Engineer: The target is an alphaproteobacterial cAMP-binding domain, of the kind found in CRP or the regulatory subunits of cAMP-dependent protein kinases: MPESLFRNRVLKSLSPEDFALLRPSLHRVELDIKAQLEIAHQPIRNGYFPERGIASVVATMTGGRQCEVGIIGYDGMTGIALILGQDSSSNETYIQVAGNGWRLPVEIIRPAVAESPSLRTSVLDYAHAFLVQSSRTALVNGHSKIEERLARWLLMIHDRSDGDKIYLTHEFLATMLGARRPGVTTALQMLEYRGLVRAKRGEVTIIDRVGLMELTHGAYGEEEQRYFGLATAA

The starting binder is this nanobody: EVKLVESGGGLVQPGGSLRLSCAASGSTFILDAMGWYRQTPGKQRDLVADITIGGDTLYGDSVKGRFTISRDNTKNTVYLQMNSLKPEDTAVYYCYGARLGLGLYWGQGTQVTVSS

The predicted pose of the binder on its target:
Amino acid sequence: MPESLFRNRVLKSLSPEDFALLRPSLHRVELDIKAQLEIAHQPIRNGYFPERGIASVVATMTGGRQCEVGIIGYDGMTGIALILGQDSSSNETYIQVAGNGWRLPVEIIRPAVAESPSLRTSVLDYAHAFLVQSSRTALVNGHSKIEERLARWLLMIHDRSDGDKIYLTHEFLATMLGARRPGVTTALQMLEYRGLVRAKRGEVTIIDRVGLMELTHGAYGEEEQRYFGLATAA
Amino acid sequence: EVKLVESGGGLVQPGGSLRLSCAASGSTFILDAMGWYRQTPGKQRDLVADITIGGDTLYGDSVKGRFTISRDNTKNTVYLQMNSLKPEDTAVYYCYGARLGLGLYWGQGTQVTVSS
């Protein structure tokens, strides 16, 4: 039976040598809802590696309009801007689903990435995966219907969750999707009517994941499925 | 020249206990983290448990609640108390030590065998 020390995919993938560069400075943290992990245009001081929970990466326009540009769960890490050679990000990153994980100071991340080609490759592989996620989100936001976008969002959260229950508000969903709250409410009702989810105050339960995937008409597709090691179409 | 020397391995019946020790010699510095990996034949080494100089511990899921790691920083020594041992704990246990930003040191390994 394989034993895994970490659930977090970036940490789990490390060689003993790369792990040794980081281990003395890896600190356990609780990831409380709304905790700010990165503040727009301010120095990033830590990278975070969720074990449970989900961080939302949010872009904000002048005037305050917001859209989620990506999510980070046990599949990845925050601090992507540091990996790419920057001190800060133009986006904010905060916890949308509470959990726990690991924290590393920037003072450890930068030298370790500079010193170890294998560690650098591991973190850049994730940075690329995040770029792909964000690019596909942009495509979907431009071309898919609100119910397809909502279904995709629920599937992506579900991929990073421990069970079938997703805790959220309709107002929060509207912000994340860049949509109006009544439109999100109507879309959720349609998903529930079709037997794909069960919705109640503050909670959505995934009932028929395959049906949700089909509903997206490709917005949640083969790329997203392969990323999490789900069944692939030959 | 840092050398890690393990002791305490051996043969034990299921449900039994063993205590592993590992001391660093030849070092003028305290290792920032120390711990244990184990390896079963045909598999890669898996981290069993470790402990940082500040006392932060990490345990593999299969050993939580059964194994306890501790260290004596003044002796640069790490201990692994293994209770409620199971046949699947059978492996070669390797001590490791880490120095922040510099490197990883390995012991030569000690065999732990759990069988009736």

How does it sit?

Analyst: All the structures and binding effects here are computed, not measured. Numbering is sequential along each chain, with no antibody scheme. The binder lies against a target helix running from Pro16 to Ser25. In CDR2, Asp50 and Asp56 form salt bridges with target Arg23, while Leu58 packs against target Leu5, Phe6, Arg23 and Trp102. CDR1 meets target Pro24, and CDR3 and the framework cover more of the helix.

Engineer: Is the p.Leu58Phe variant an improvement over the starting design for binding the target?

Analyst: No, it's predicted to be a large step backward. Binder Leu58 fits between the target's Leu5–Phe6 loop, Arg23 and Trp102. With phenylalanine there is no reliable pose. The side chain is still hydrophobic, so its larger, rigid ring may simply not fit.

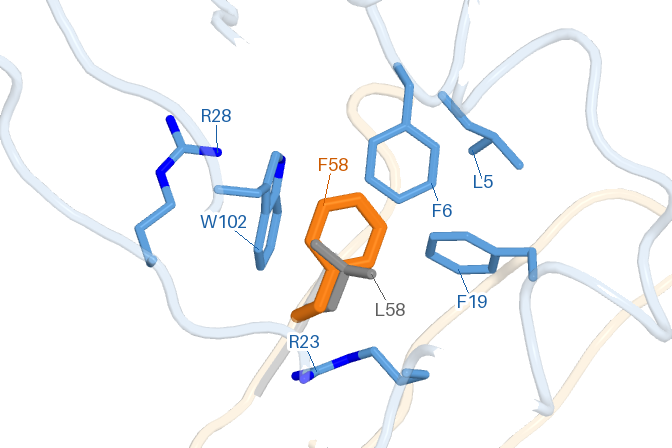
The p.Leu58Phe replacement near target Leu5, Phe6, Arg23 and Trp102, with the old side chain gray, the new one orange and target residues blue. Each close-up shows one of several predicted models, with close polar atoms joined by dashes; the discussion ignores those that don't recur across predictions.

Engineer: Would the p.Leu31Met variant bind the target less well than the starting design?

Analyst: No, it's predicted to bind far better, and it becomes the running best. Neither leucine nor methionine at this CDR1 position keeps a steady contact with the target, so the contacts don't explain the gain. The more flexible methionine might help the loop settle, but that is a guess.

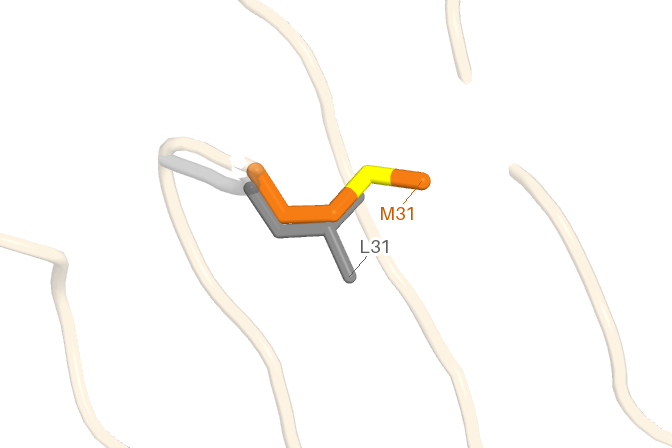
The p.Leu31Met replacement, with no target residue close enough to be drawn.

Engineer: Tell me whether p.Thr52Ser leaves the binder binding the target better or worse than the running best.

Analyst: Far worse, by prediction. Thr52 in CDR2 grazes target Arg23 and Pro24, whereas serine grazes only Arg23. Binder Leu100 also loses its packing on Pro24, although binder Asp50 gains contact with target Phe19. Threonine's methyl group may help seat the binder around Pro24, though these are small shifts for so large a loss.

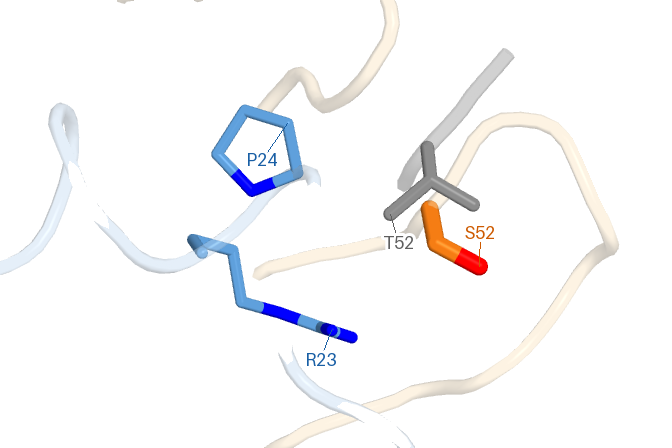
The p.Thr52Ser replacement beside target Arg23 and Pro24.

Engineer: Is the interaction with the target likely to be reinforced by p.Leu58Ile/p.Ala98Ser/p.Gly101Leu?

Analyst: No, it's predicted to be badly undermined. In the running best, Leu58 packs on target Leu5, Arg23 and Trp102; isoleucine keeps these and adds Phe19. In CDR3, position 98 trades packing on target Ala20 for a hydrogen bond to its backbone. Leu101 reaches target Ile108 and Pro111, where glycine had no steady contact. These added contacts don't account for the loss, and this variant alone can't show which replacement is responsible.

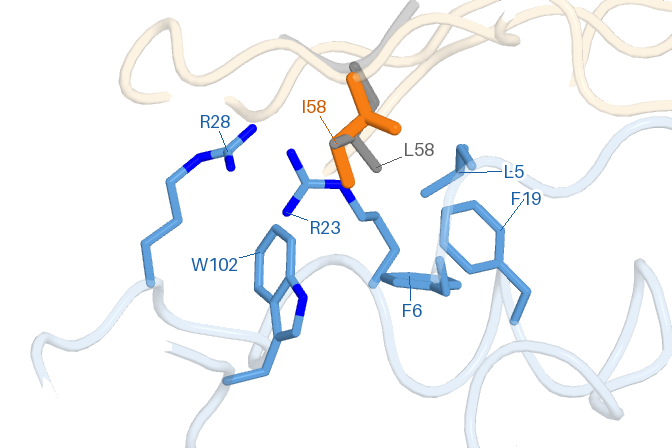
The p.Leu58Ile replacement among target Leu5, Phe6, Phe19, Arg23 and Trp102.

Engineer: Is the p.Asp32Val variant an improvement over the running best?

Analyst: No, the prediction is a big step backward. Asp32 in CDR1 packs against target Pro24. A hydrophobic valine might seem a natural partner for proline, yet the complex no longer settles into a dependable pose. Aspartate's polarity or shape may support the loop in a way that this contact doesn't reveal.

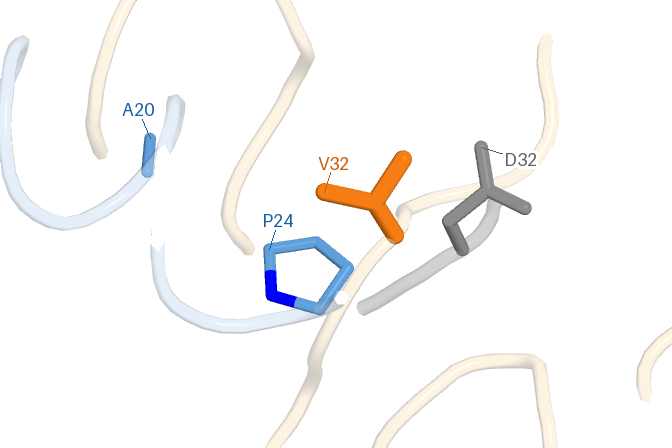
The p.Asp32Val replacement near target Ala20 and Pro24.

Engineer: Would the p.Thr57Leu variant bind less well than the running best?

Analyst: No, it's expected to bind about as well, so Thr57 stays. This CDR2 residue hydrogen-bonds to target Arg28 through its backbone, and leucine does the same. A main-chain bond can survive a side-chain swap, which probably explains the tolerance.

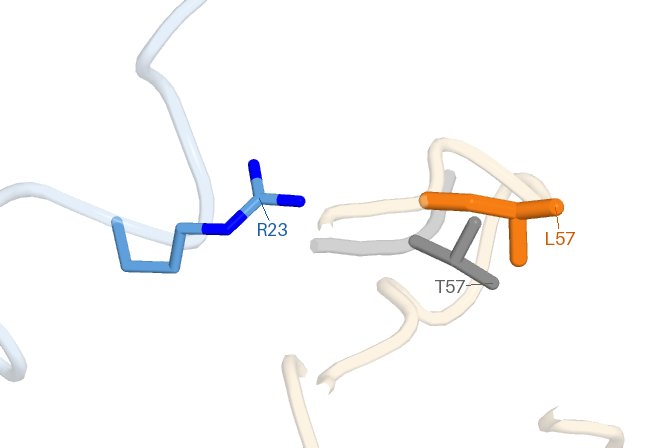
The p.Thr57Leu replacement near target Arg23.

Engineer: Does p.Asp56Leu leave binding better or worse than in the running best?

Analyst: Much worse, as modelled. Binder Asp56 forms salt bridges with target Arg23 and Arg28, along with a backbone hydrogen bond to Arg23. Leucine is similar in shape but uncharged, and no convincing pose emerges. The likely cost is leaving these arginines without the carboxylate they share.

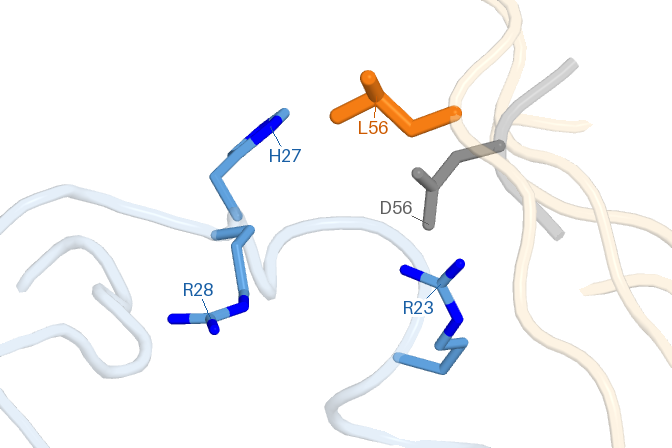
The p.Asp56Leu replacement beside target Arg23, His27 and Arg28.

Engineer: Is the interaction likely to be reinforced by p.Leu58Lys?

Analyst: No, likely undermined, and the predicted loss is large. Leucine's packing on target Leu5, Arg23 and Trp102 gives way to an uncertain placement of the binder. Lysine would bring a positive charge into a largely hydrophobic spot beside Arg23, which is plausibly unfavorable on both counts.

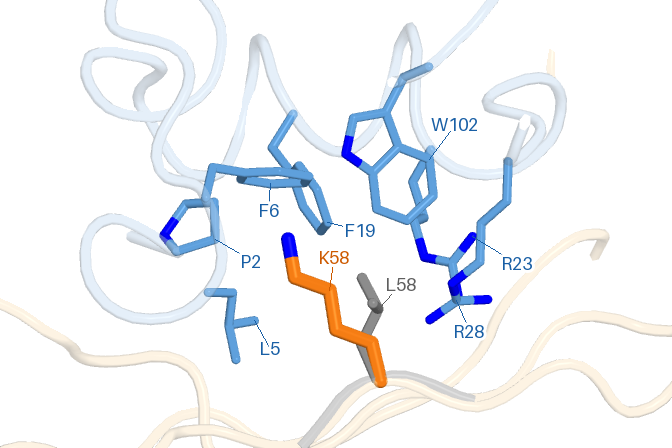
The p.Leu58Lys variant laid onto the earlier design's pose, near target Leu5, Phe6, Arg23 and Trp102.

Engineer: Is the p.Leu58Ala variant an improvement over the running best?

Analyst: No, it's computed to be a long way behind, with no trustworthy pose. Alanine adds neither bulk nor charge, but it is probably too short to reach target Leu5 and Trp102 as leucine does. The space apparently needs to be filled.

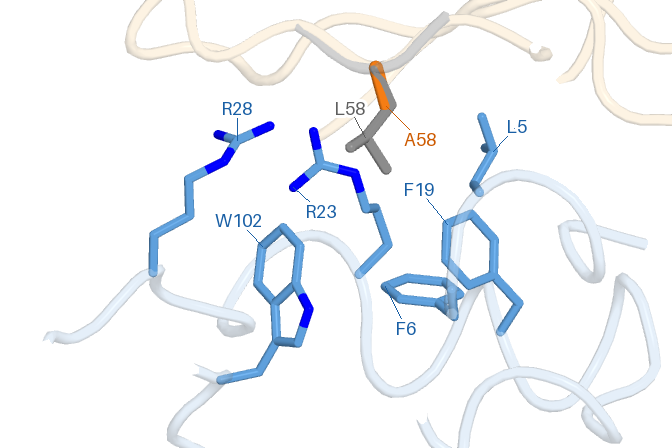
The p.Leu58Ala variant laid onto the earlier design's pose, near target Leu5, Phe19, Arg23 and Trp102.

Engineer: Would the p.Asp56Tyr variant bind less well than the running best?

Analyst: Yes, far less well in the prediction, and its pose is unresolved. Tyrosine can form hydrogen bonds and stack against arginine, but it can't reproduce aspartate's salt bridges to target Arg23 and Arg28. Taken with the leucine result, this suggests that the negative charge matters.

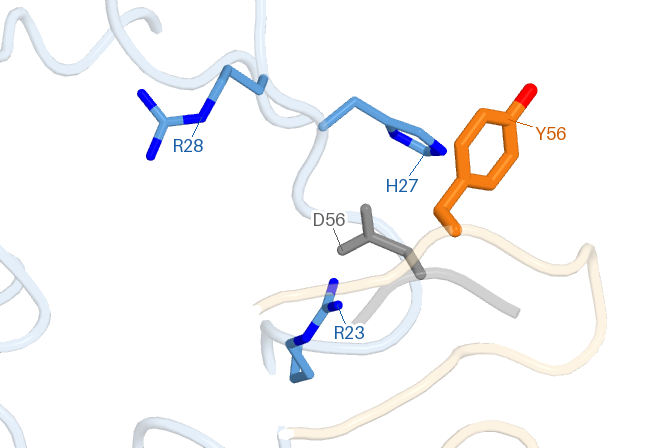
The p.Asp56Tyr replacement beside target Arg23, His27 and Arg28.

Engineer: Tell me whether p.Leu58Ile on its own leaves binding better or worse than in the running best.

Analyst: Worse, by a wide predicted margin. Isoleucine keeps the packing on target Leu5, Arg23 and Trp102 and adds Phe6, while binder Asp61 gains packing and a hydrogen bond to the backbone of target Ser4. The contacts don't explain the loss; branching nearer the backbone may suit the site poorly. This replacement could be enough to explain the earlier triple variant's result, whose CDR3 replacements remain unjudged.

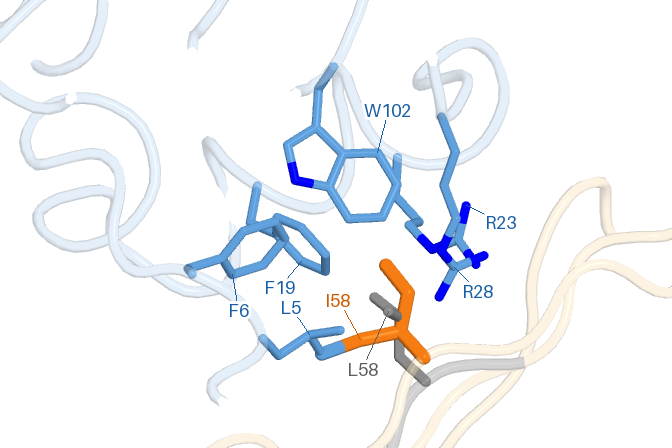
The p.Leu58Ile replacement among target Leu5, Phe6, Phe19, Arg23 and Trp102.

Engineer: Is the interaction likely to be reinforced by p.Thr57Pro?

Analyst: No, it's predicted to be left much as it is, and the running best stands. The backbone hydrogen bond to target Arg28 persists. Proline has no amide hydrogen to donate, so the bond presumably uses the carbonyl oxygen that threonine, leucine and proline all offer.

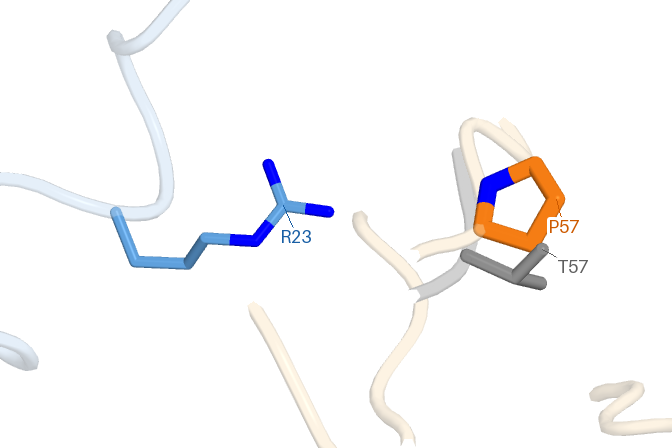
The p.Thr57Pro replacement near target Arg23.

Engineer: Is the p.Asp56Ile/p.Thr57Ala/p.Leu58Asn variant an improvement over the running best?

Analyst: No, it's a major predicted setback, without a credible pose. Isoleucine removes the charge facing target Arg23 and Arg28, and asparagine puts a polar group where leucine met target Leu5 and Trp102. The single variants make positions 56 and 58 likelier causes than 57, but the effects can't be separated here.

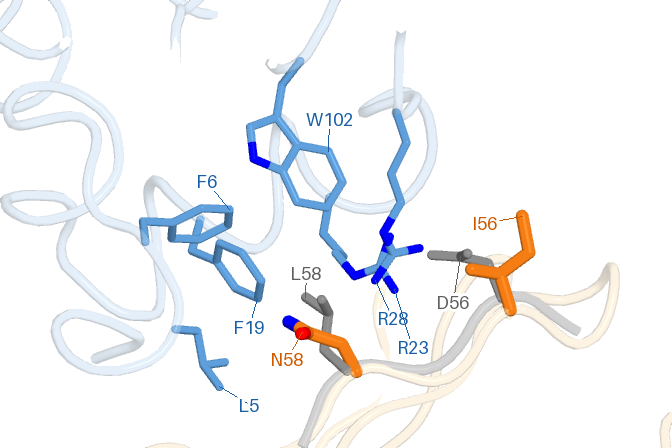
The p.Leu58Asn and p.Asp56Ile replacements laid onto the earlier design's pose, near target Leu5, Arg23, Arg28 and Trp102.

Engineer: Would the p.Tyr59Leu variant bind less well than the running best?

Analyst: No, it's expected to bind better, and it joins Met31 in the new running best. At this CDR2 position, tyrosine and leucine both just brush target Leu5, so no new contact accounts for the gain. The smaller side chain might let the neighboring binder Leu58 sit more comfortably.

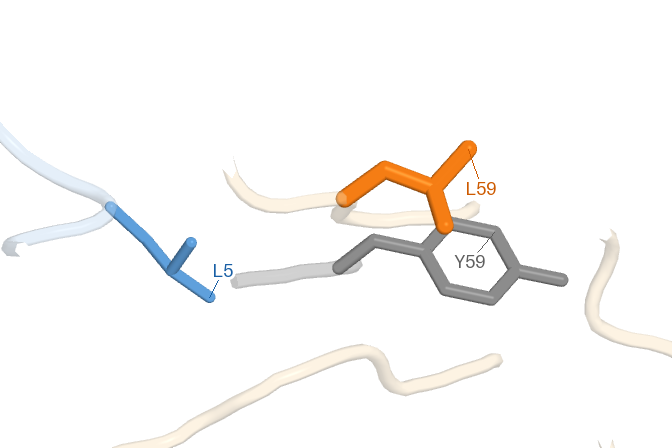
The p.Tyr59Leu replacement near target Leu5.

Engineer: Does p.Leu100Lys leave binding better or worse than in the running best?

Analyst: Neither; predicted binding looks about equal, and the replacement isn't kept. Leu100 in CDR3 packs on target Pro24, and so does lysine. Its hydrocarbon stem can probably stand in for leucine while the charged tip stays in solvent.

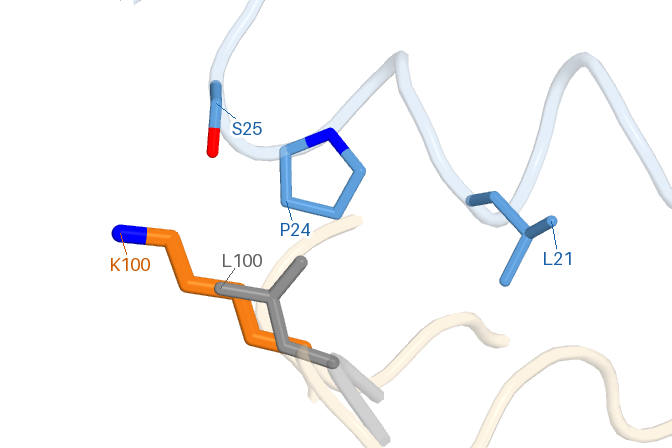
The p.Leu100Lys replacement near target Leu21, Pro24 and Ser25.

Engineer: Is the interaction likely to be reinforced by p.Leu100Lys/p.Gly101Glu/p.Gly103Val?

Analyst: Yes, likely reinforced, and this predicted gain makes it the running best. Lys100 only skims target Pro24, Ser25 and Ile108, where leucine packed on Pro24. Glu101, like the glycine before it, has no steady contact, while Val103 newly brushes target Leu21.

Elsewhere, binder Ala33 gains packing on Pro24. Target Pro16 gains a hydrogen bond from binder Tyr37 to its backbone and packing from binder Arg45, but loses binder Leu104 and Trp106. Binder Ala98 also leaves target Ala20. Replacing the glycines may reshape or stiffen CDR3. Since Lys100 alone was neutral, the gain seems to need at least one of the other replacements, but neither is isolated.

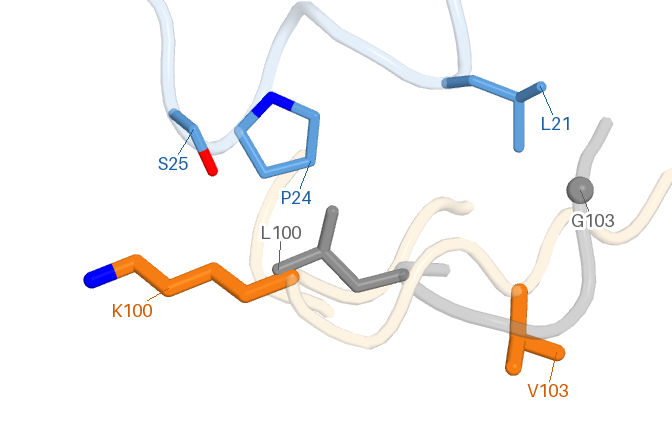
The p.Leu100Lys and p.Gly103Val replacements near target Leu21, Pro24 and Ser25.

Engineer: Which design comes out best overall?

Analyst: The one carrying p.Leu31Met/p.Tyr59Leu/p.Leu100Lys/p.Gly101Glu/p.Gly103Val. It is predicted to bind far better than the start, with a confidently modelled interface.

Its sequence is: EVKLVESGGGLVQPGGSLRLSCAASGSTFIMDAMGWYRQTPGKQRDLVADITIGGDTLLGDSVKGRFTISRDNTKNTVYLQMNSLKPEDTAVYYCYGARKELVLYWGQGTQVTVSS

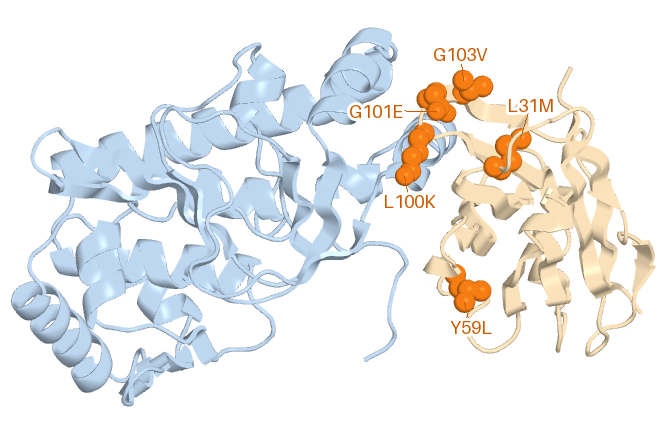
The whole final complex, with the target pale blue, the binder pale orange and side chains that differ from the start as orange spheres.

Engineer: What does this target want from a binder?

Analyst: The predictions favor acidic side chains facing its arginines: binder Asp50 against Arg23, and Asp56 against both Arg23 and Arg28. They favor leucine at binder position 58, which in the final design packs on target Phe19, Arg23 and Trp102. Binder Asp32 and Thr52, near target Pro24, are also worth keeping.

Along the helix, the modelled contacts are mostly nonpolar, with binder Tyr37 on Pro16, Leu47 on Phe19, and Leu102 and Leu104 on Leu21. Position 57 contributes through its backbone and tolerates leucine or proline, while position 100 accepts leucine or lysine.

The predicted gains come from the margins: Met31, Leu59, and Lys100, Glu101 and Val103 as a set. Avoid removing the charge at 56 or changing leucine's size, branching or polarity at 58, and don't assume that extra contacts mean stronger predicted binding.